Scientist: We have a nanobody against a NIPSNAP family protein from an unclassified Amycolatopsis, possibly just one domain of it.

Target sequence: MITCVVDYVIDPAKITEFERFAHAWMRLVAREGGAHHGYFLPAEGASDEARALFSFESLAAYEQYRALFGVDPEFIAADRIRDESGCVVRYRRTFLRPLLPDDD

Starting nanobody: QVQLVESGGGSVQAGGSLRLSCAASGKTLIIEAMGWFRQAPGKEREGVAALRTFDGKTYYADSVKGRFTVSLDNAKNTVYLQMNSLKPEDTALYYCAATSEYYPDVLNPKNYDYWGQGTQVTVSA

Predicted complex (target, then binder):
């Protein structure tokens, strides 16, 4: 299992648009068999930092999901929310191996 | 840790063509965009052409639109710059670059983390 962490810098004036983008993206990850752990939005501290966490069974599964970008109509529509609103100033992806608590 | 290796530079007469290649290796999964930048003597480095790796959209400086084409061969992790109808003002050191971050402006050299060593393009009148 591999977890993708996306660190966003957003435009705080466009938080509503970013939430629409995030909701669309959470559905797309789930549609493609990923486990998404949610978007985490500014609360206290910096007003322009957000984070998202998604997991796939493998990097190969992640790459299959990513191959739909620019091709699949729903992915294109989700990207258009970001591109037309300018709600995302930048982002960076990091791939991590999850270490989860025991179920005991 | 992405390595970029350019090739294909050289000398050509005005109106001629060249094709630049840039092979990427290492941790290429994190790359969000790749592009070509150039620097002429006494000038600042400027964006020429770039593409986003996730959707294949391409972006061009106004000075090269219609003459240059950027493309990506995903199987080879190689980006190309086809340069047609070359002019003396295209003479510069051409750099391949890649970024691990998303930015709205893909032609801004300050947004790029990884750089090749550059390849010289010289266009004679």
């Amino acid at each position: 299992m591999i977890t993708c962490v996306v660190d966003y810098v957003i435009d705080p004036a466009k938080i509503t648009e970013f939430e629409r983008f995030a909701h669309a993206w959470m559905r797309l990850v789930a549609r493609e068999g990923g486990a998404h752990h949610g978007y985490f939005l500014p609360a206290e501290g910096a007003s322009d930092e957000a984070r998202a966490l998604f997991s796939f069974e493998s990097l190969a599964a992640y790459e299959q999901y990513r191959a739909l970008f620019g091709v699949d109509p729903e992915f294109i529509a989700a990207d258009r929310i970001r591109d037309e609103s300018g709600c995302v100033v930048r982002y960076r992806r990091t791939f991590l191996r999850p270490l989860l608590p025991d179920d005991d | 840790q992405v390595q970029l290796v350019e090739s294909g530079g050289g000398s050509v007469q005005a109106g001629g063509s060249l094709r630049l290649s840039c092979a990427a290796s290492g941790k290429t999964l994190i790359i969000e965009a790749m592009g070509w930048f150039r620097q002429a003597p006494g000038k600042e480095r400027e964006g020429v052409a770039a593409l986003r790796t996730f959707d294949g959209k391409t972006y061009y400086a106004d000075s090269v639109k219609g003459r240059f084409t950027v493309s990506l061969d995903n199987a080879k992790n190689t980006v190309y710059l086809q340069m047609n109808s070359l002019k003396p003002e295209d003479t510069a050191l051409y750099y391949c670059a890649a970024t691990s971050e998303y930015y709205p402006d893909v032609l801004n050299p300050k947004n790029y983390d990884y750089w090749g060593q550059g390849t010289q393009v010289t266009v004679s009148a």

How does it sit?

Colleague: The structures and outcomes here all come from computation, with nothing measured at the bench. Numbering runs sequentially along each chain, without an antibody scheme.

The binder covers an arginine-rich strand of the target and the neighbouring helices. In CDR1, Leu29 and Ile30 lie against target Phe95, while Glu32 pairs with target Arg66 and Arg93. In CDR2, Phe54 rests on target Phe69. In CDR3, Glu101 pairs with target Arg92, Tyr102 sits between strand and helix, and Tyr103 leans on target Arg90. This design is our initial baseline.

Scientist: Take p.Tyr102Trp. The tyrosine contacts target Arg82, Val88, Arg90 and Tyr91, hydrogen-bonds to Asp83, and pairs backbones with Tyr91. What happens?

Colleague: It is predicted to be severely damaging, and no reliable binding arrangement emerges. Tryptophan is larger and lacks the hydroxyl, so it may fit poorly with these particular neighbours, though that is only an inference.

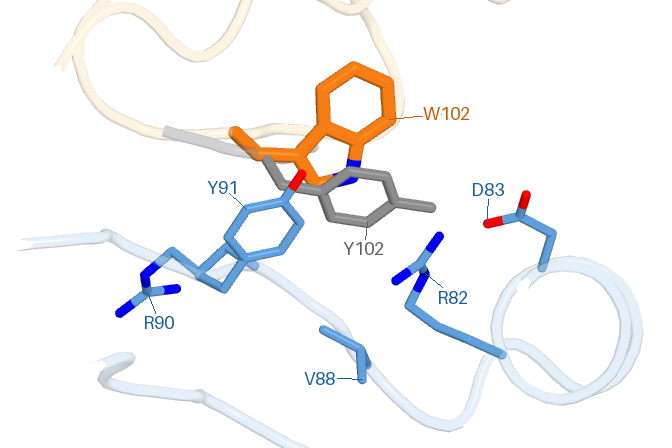
Close-up of p.Tyr102Trp with target Arg82, Asp83 and Tyr91, showing the old side chain in gray, the new in orange and target residues in blue. In every panel, a dashed line is a polar contact in that particular model; some don't hold up in repeat predictions, and the text doesn't count them.

Scientist: What about p.Leu29Phe + p.Ile30Ser + p.Asn108Arg? Leu29 touches target Tyr62 and Phe95 and makes a backbone hydrogen bond to Arg93. Ile30 touches Phe95, and Asn108 has no lasting contact.

Colleague: The modelled interface deteriorates sharply, leaving the binder's placement uncertain. Reshaping the hydrophobic pair beside Phe95 could be responsible, but no single substitution can be blamed.

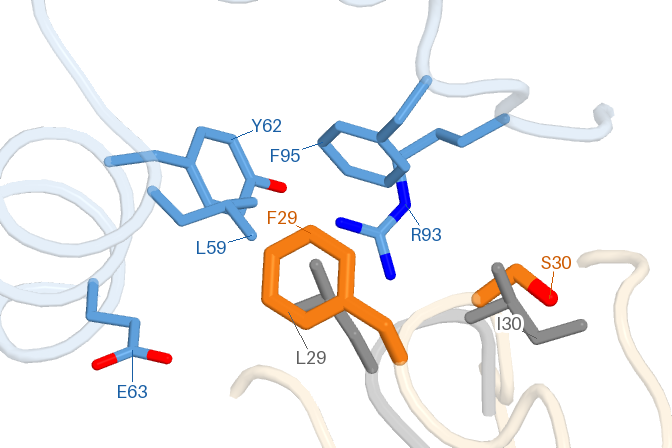
The p.Leu29Phe and p.Ile30Ser substitutions with target Tyr62, Arg93 and Phe95.

Scientist: And p.Glu101Gly + p.Tyr102Phe? Glu101 forms a salt bridge with target Arg92, and Tyr102 hydrogen-bonds to target Asp83.

Colleague: That is predicted to impair binding greatly, with no dependable docking. The candidate removes a carboxylate and a hydroxyl and loosens the loop's backbone, any of which might matter.

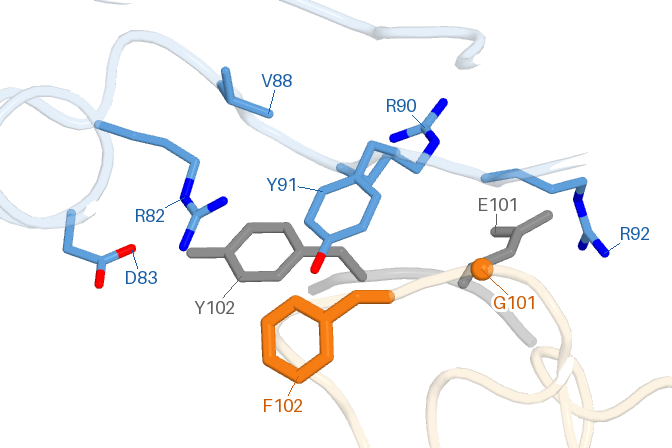
The p.Glu101Gly and p.Tyr102Phe substitutions with target Asp83, Tyr91 and Arg92.

Scientist: Suppose p.Leu29Gln replaces the leucine lying against target Tyr62 and Phe95.

Colleague: It is predicted to be tolerated, about level with the baseline, and is not carried forward. Gln29 makes no persistent contact. Binder Ile30 gains packing against target Arg93, while binder Glu32 loses its hold on target Tyr91. Apparently CDR1 can resettle without the leucine.

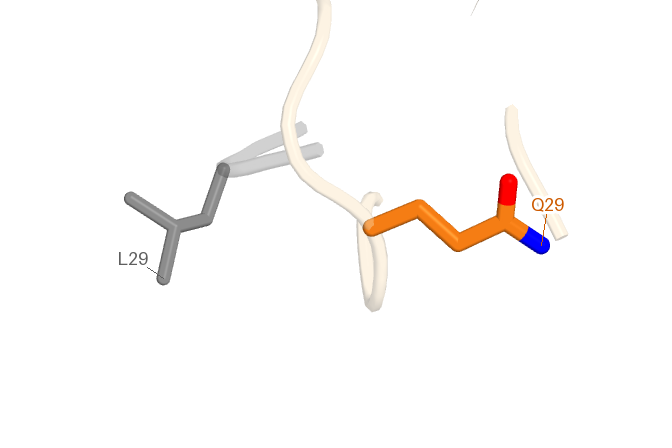
The p.Leu29Gln substitution, with the old binder laid onto the new pose and no target residue near enough to draw.

Scientist: How does p.Tyr102Asn fare, exchanging the ring among target Arg82, Val88, Arg90 and Tyr91 for an amide?

Colleague: It is predicted to be highly damaging, and the complex cannot be placed with confidence. Asparagine can hydrogen-bond, but it probably offers too little surface to span the gap between helix and strand.

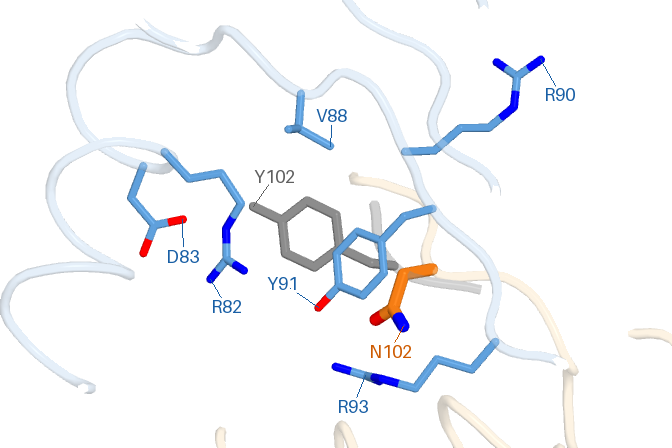
The p.Tyr102Asn substitution with target Arg82, Val88, Arg90 and Tyr91.

Scientist: Consider p.Glu32Tyr. The glutamate bridges target Arg66 and Arg93, and both touches and hydrogen-bonds to Tyr91.

Colleague: The modelled interface deteriorates drastically, and no trustworthy pose remains. Those arginines likely favor a negative partner, which a neutral ring cannot supply.

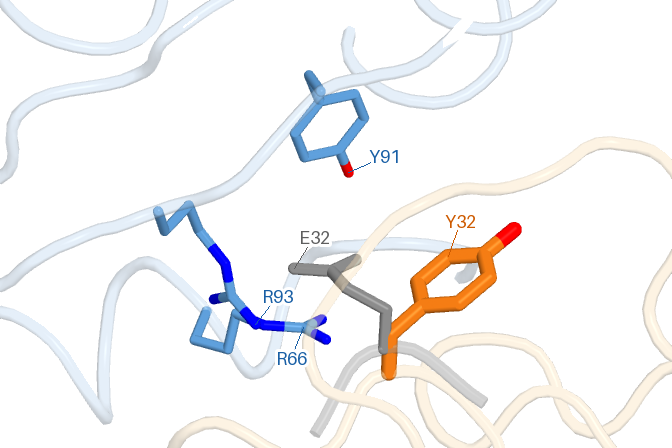
The p.Glu32Tyr substitution with target Arg66, Tyr91 and Arg93.

Scientist: What of p.Ile30Ser + p.Glu101Tyr, changing the residues against target Phe95 and Arg92?

Colleague: The pair is predicted to impair binding severely. Ser30 only grazes target Arg93. Tyr101 lies against Arg92 and hydrogen-bonds to it, but the salt bridge is gone. Binder Arg52 gains a salt bridge to target Asp83 while approaching the similarly charged Arg82. Binder Leu29 loses its backbone bond, and Tyr102 slips off target Arg82 and Val88. The new polar contacts seem insufficient to offset losses in both loops.

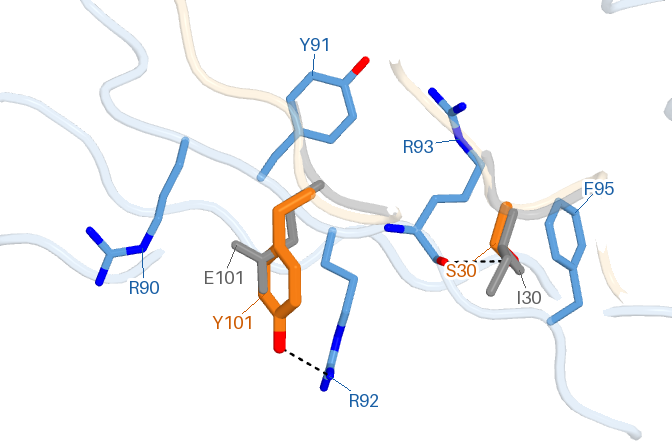
The p.Ile30Ser and p.Glu101Tyr substitutions with target Arg92, Arg93 and Phe95.

Scientist: What if p.Glu32Tyr + p.Tyr102Trp come together? Both original residues meet target Tyr91, with Glu32 also reaching Arg66 and Arg93.

Colleague: Together they are predicted to be very damaging, giving no credible binding geometry. Each was already unfavorable alone on this baseline, and neither rescues the other.

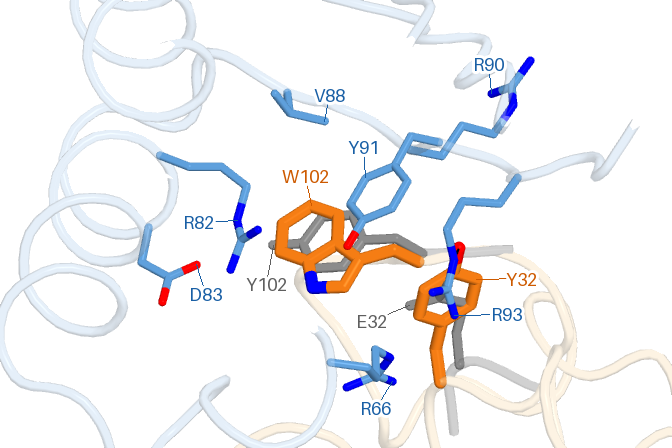
The p.Glu32Tyr and p.Tyr102Trp substitutions with target Arg66, Arg82, Tyr91 and Arg93.

Scientist: In CDR2, Thr53 just brushes target Arg66. What does p.Thr53Ile do?

Colleague: The modelled interface deteriorates badly, and the binder finds no well-defined position. So faint a contact hardly explains that. Perhaps a hydroxyl suits the arginine's surroundings better than a larger hydrocarbon does.

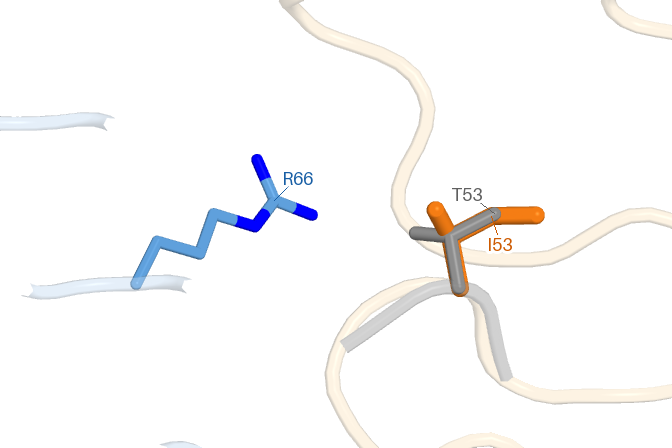
The p.Thr53Ile substitution with target Arg66.

Scientist: And p.Ile30Asp, where the isoleucine rests on target Phe95?

Colleague: It is predicted to impair binding heavily. Asp30 still contacts Phe95, but binder Leu29 loses its backbone bond to target Arg93. A carboxylate is probably a poor partner for that aromatic ring, even on an arginine-rich surface.

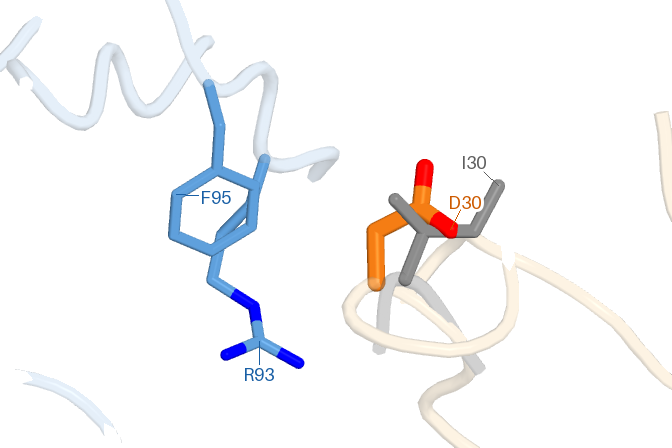
The p.Ile30Asp substitution with target Arg93 and Phe95.

Scientist: Then p.Phe54Gly, removing the ring that sits on target Phe69?

Colleague: That is predicted to be advantageous, and it becomes the baseline. Gly54 only skims target Arg66 and Phe69, and binder Asp55 now lies against Phe69. Losing a contact does not explain a gain, but glycine may relieve crowding or let the CDR2 turn relax.

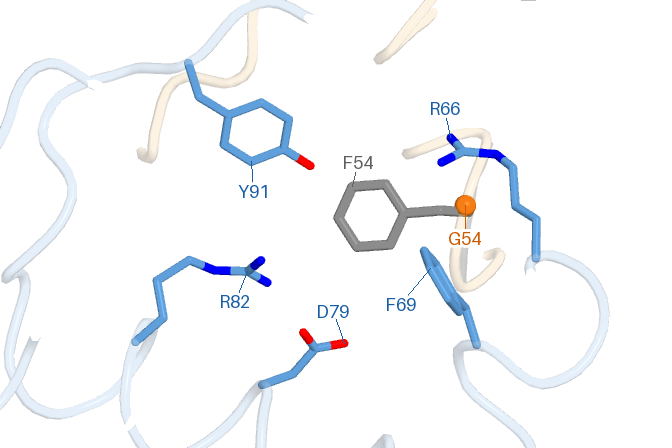
The p.Phe54Gly substitution with target Arg66, Phe69 and Asp79.

Scientist: From there, take p.Asp55Thr + p.Pro104Tyr. Besides touching target Phe69, Asp55 is near the similarly charged Asp79. Pro104 lightly touches target Val88 and Val89.

Colleague: The combination is predicted to be damaging, so the baseline stands. Thr55 only brushes target Phe69, Gly70 and Asp79. Tyr104 contacts target Gly86 and pairs backbones with Val89, and binder Glu32 regains a salt bridge to target Arg66 that this baseline lacks. However, binder Leu29 loses its contacts with target Tyr62, Arg93 and Phe95. The binder may be shifting toward one end of the site at the other's expense.

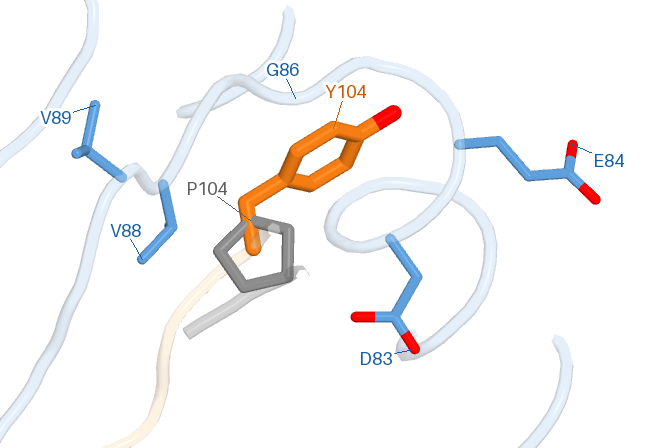
The p.Pro104Tyr substitution with target Gly86, Val88 and Val89.

Scientist: How about p.Ile30Leu + p.Ser100Leu? In this baseline Ile30 only grazes target Arg93 and Phe95, as Ser100 does Tyr91 and Arg92.

Colleague: The modelled interface improves, and both substitutions enter the baseline. Leu30 rests properly against Arg93 and Phe95, while Leu100 remains at the fringe. Leucine's different branching may help position 30 reach that surface, although the two contributions cannot be separated.

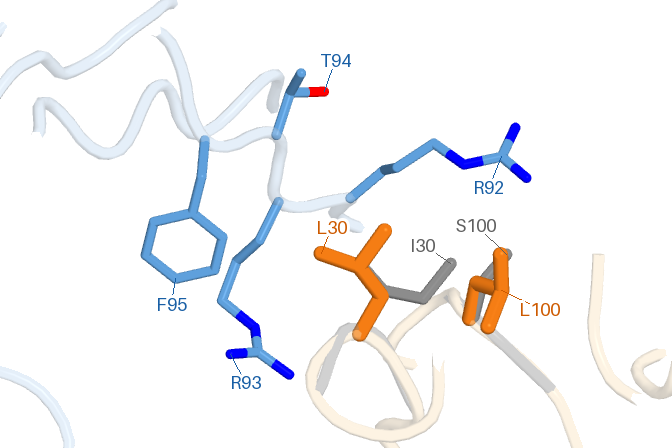
The p.Ile30Leu and p.Ser100Leu substitutions with target Arg92, Arg93 and Phe95.

Scientist: What about p.Arg52Lys + p.Tyr102Trp + p.Val106Thr? Arg52 and Val106 have no stable target contacts. Tyr102 keeps its packing and backbone pairing, and now hydrogen-bonds to target Arg82 as well as Asp83.

Colleague: This candidate is predicted to improve binding and becomes the baseline. Trp102 lies against target Arg82, Val88 and Tyr91 and keeps the backbone pairing, though the bonds to Arg82 and Asp83 and the Arg90 contact disappear. Lys52 and Thr106 make no lasting contacts.

The same tryptophan was damaging in the starting design, so its effect seems to depend on context. The accompanying or earlier substitutions may accommodate it, but the contacts don't reveal which.

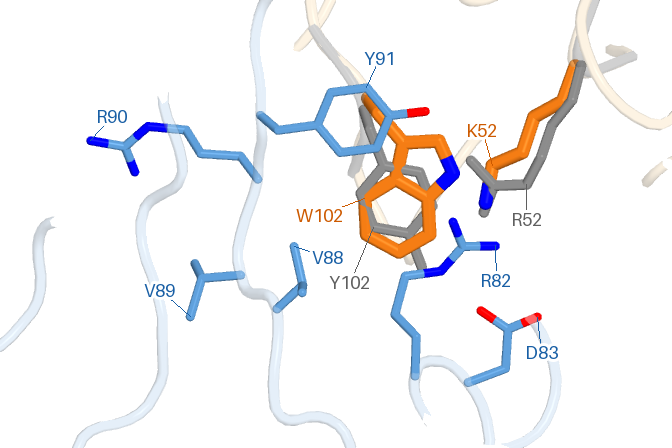
The p.Arg52Lys and p.Tyr102Trp substitutions with target Arg82, Asp83, Val88 and Tyr91.

Scientist: Consider p.Glu32Leu + p.Leu100Ile + p.Glu101Asp. Glu32 holds target Arg66, Arg93 and Tyr91, Leu100 skims Tyr91 and Arg92, and Glu101 pairs with Arg92.

Colleague: Here the modelled interface deteriorates, and the baseline is retained. Asp101 preserves the salt bridge, and Ile100 packs against Arg92. Leu32 touches Tyr91 and Arg93 but forms no salt bridges or hydrogen bond, and binder Leu30 loses Arg93. I suspect the missing charge at position 32, consistent with the tyrosine result there, though it isn't isolated.

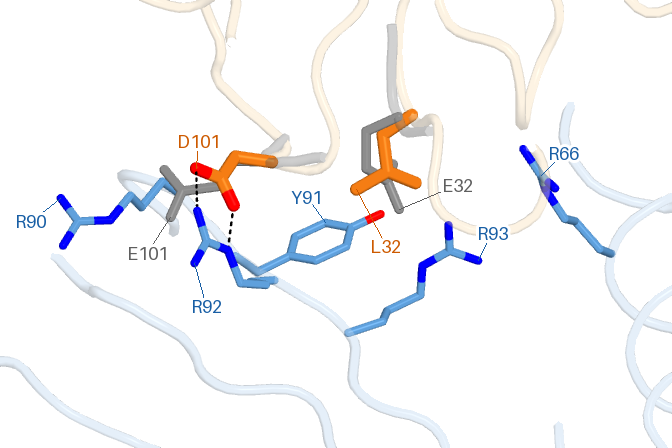
The p.Glu32Leu and p.Glu101Asp substitutions with target Arg66, Arg92 and Arg93.

Scientist: And p.Leu100Tyr + p.Trp102Phe? Leu100 is at the edge of target Tyr91 and Arg92, while Trp102 contacts Arg82, Val88 and Tyr91.

Colleague: They are predicted to be strongly damaging. Tyr100 stays peripheral, and Phe102 keeps Tyr91 but loses Arg82 and Val88. Binder Lys52 takes up a hydrogen bond to Tyr91 as Glu32 loses its own, and comes near the positive Arg82. Binder Glu101 adds contact with target Arg90. The smaller ring plausibly underfills the site, although Tyr100 may contribute.

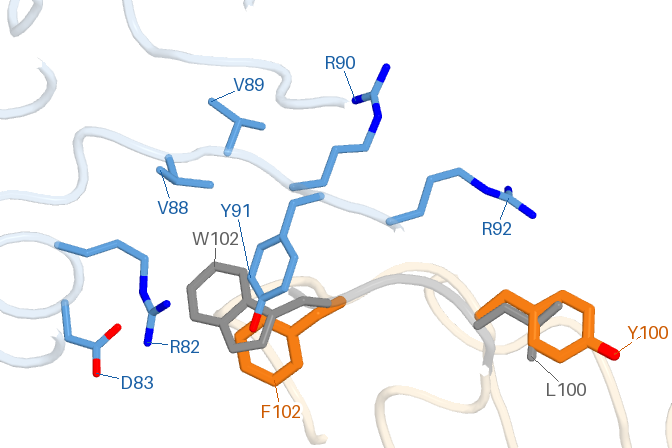
The p.Leu100Tyr and p.Trp102Phe substitutions with target Arg82, Val88, Tyr91 and Arg92.

Scientist: What does p.Pro104Val do, given the proline's light contact with target Val88 and Val89?

Colleague: It is predicted to impair binding substantially. Val104 packs and pairs backbones with Val89. Binder Lys52 touches and hydrogen-bonds to target Tyr91, again near Arg82. Meanwhile binder Glu32 loses its salt bridge to target Arg66, and Trp102 loses Arg82. As with tyrosine here, the new backbone bond accompanies losses elsewhere, suggesting that proline keeps CDR3 in a shape that suits the whole site.

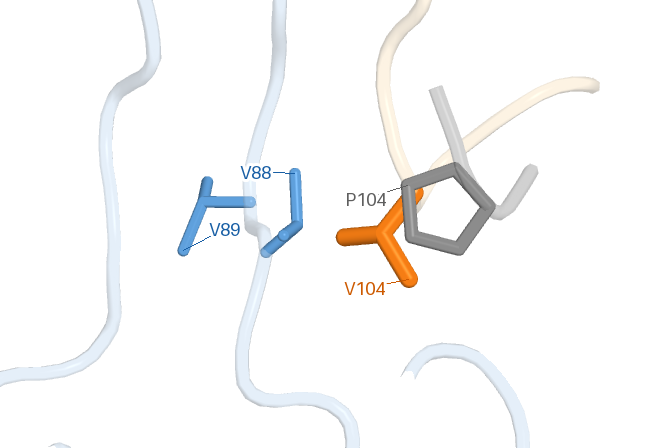
The p.Pro104Val substitution with target Val88 and Val89.

Scientist: Which design comes out best overall?

Colleague: The one carrying p.Ile30Leu + p.Arg52Lys + p.Phe54Gly + p.Ser100Leu + p.Tyr102Trp + p.Val106Thr. It is predicted to be far better than the start, with a confidently modelled interface.

Final sequence: QVQLVESGGGSVQAGGSLRLSCAASGKTLLIEAMGWFRQAPGKEREGVAALKTGDGKTYYADSVKGRFTVSLDNAKNTVYLQMNSLKPEDTALYYCAATLEWYPDTLNPKNYDYWGQGTQVTVSA

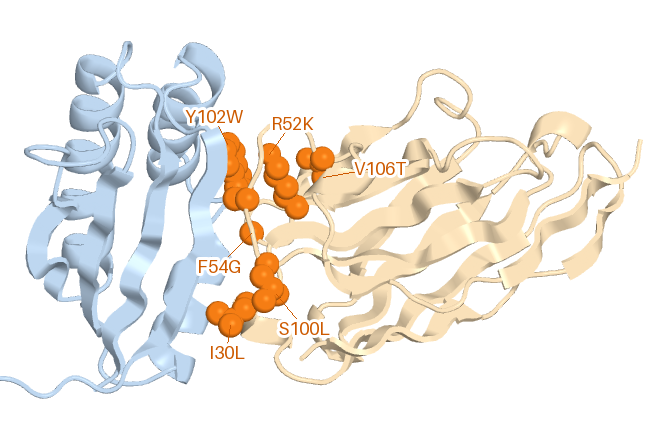
The whole final complex, with the target pale blue, the binder pale orange and side chains differing from the start as orange spheres.

Scientist: So what does this target want from a binder?

Colleague: The predictions favor acidic side chains facing its arginines: binder Glu32 between target Arg66 and Arg93, and binder Glu101 against Arg92. They favor a large aromatic at binder position 102, spanning target Arg82, Val88 and Tyr91 while pairing backbones with Tyr91. The choice between tyrosine and tryptophan depends on the rest of the binder. Beside it, Tyr103 covers target Arg90.

Position 30 suits an aliphatic side chain against target Arg93 and Phe95. Binder Leu29 ends up against target Leu59 and Phe95, but tolerated glutamine in the starting design. In CDR2, the predictions favor glycine at 54 and threonine at 53, which hydrogen-bonds to target Arg66 in the final model.

They argue against neutral replacements for the glutamates, small polar residues at 30, asparagine or phenylalanine at 102, isoleucine at 53, and replacing Pro104, though some of these appear only in combination. A new local contact is not favored when it costs the binder its hold elsewhere on the site.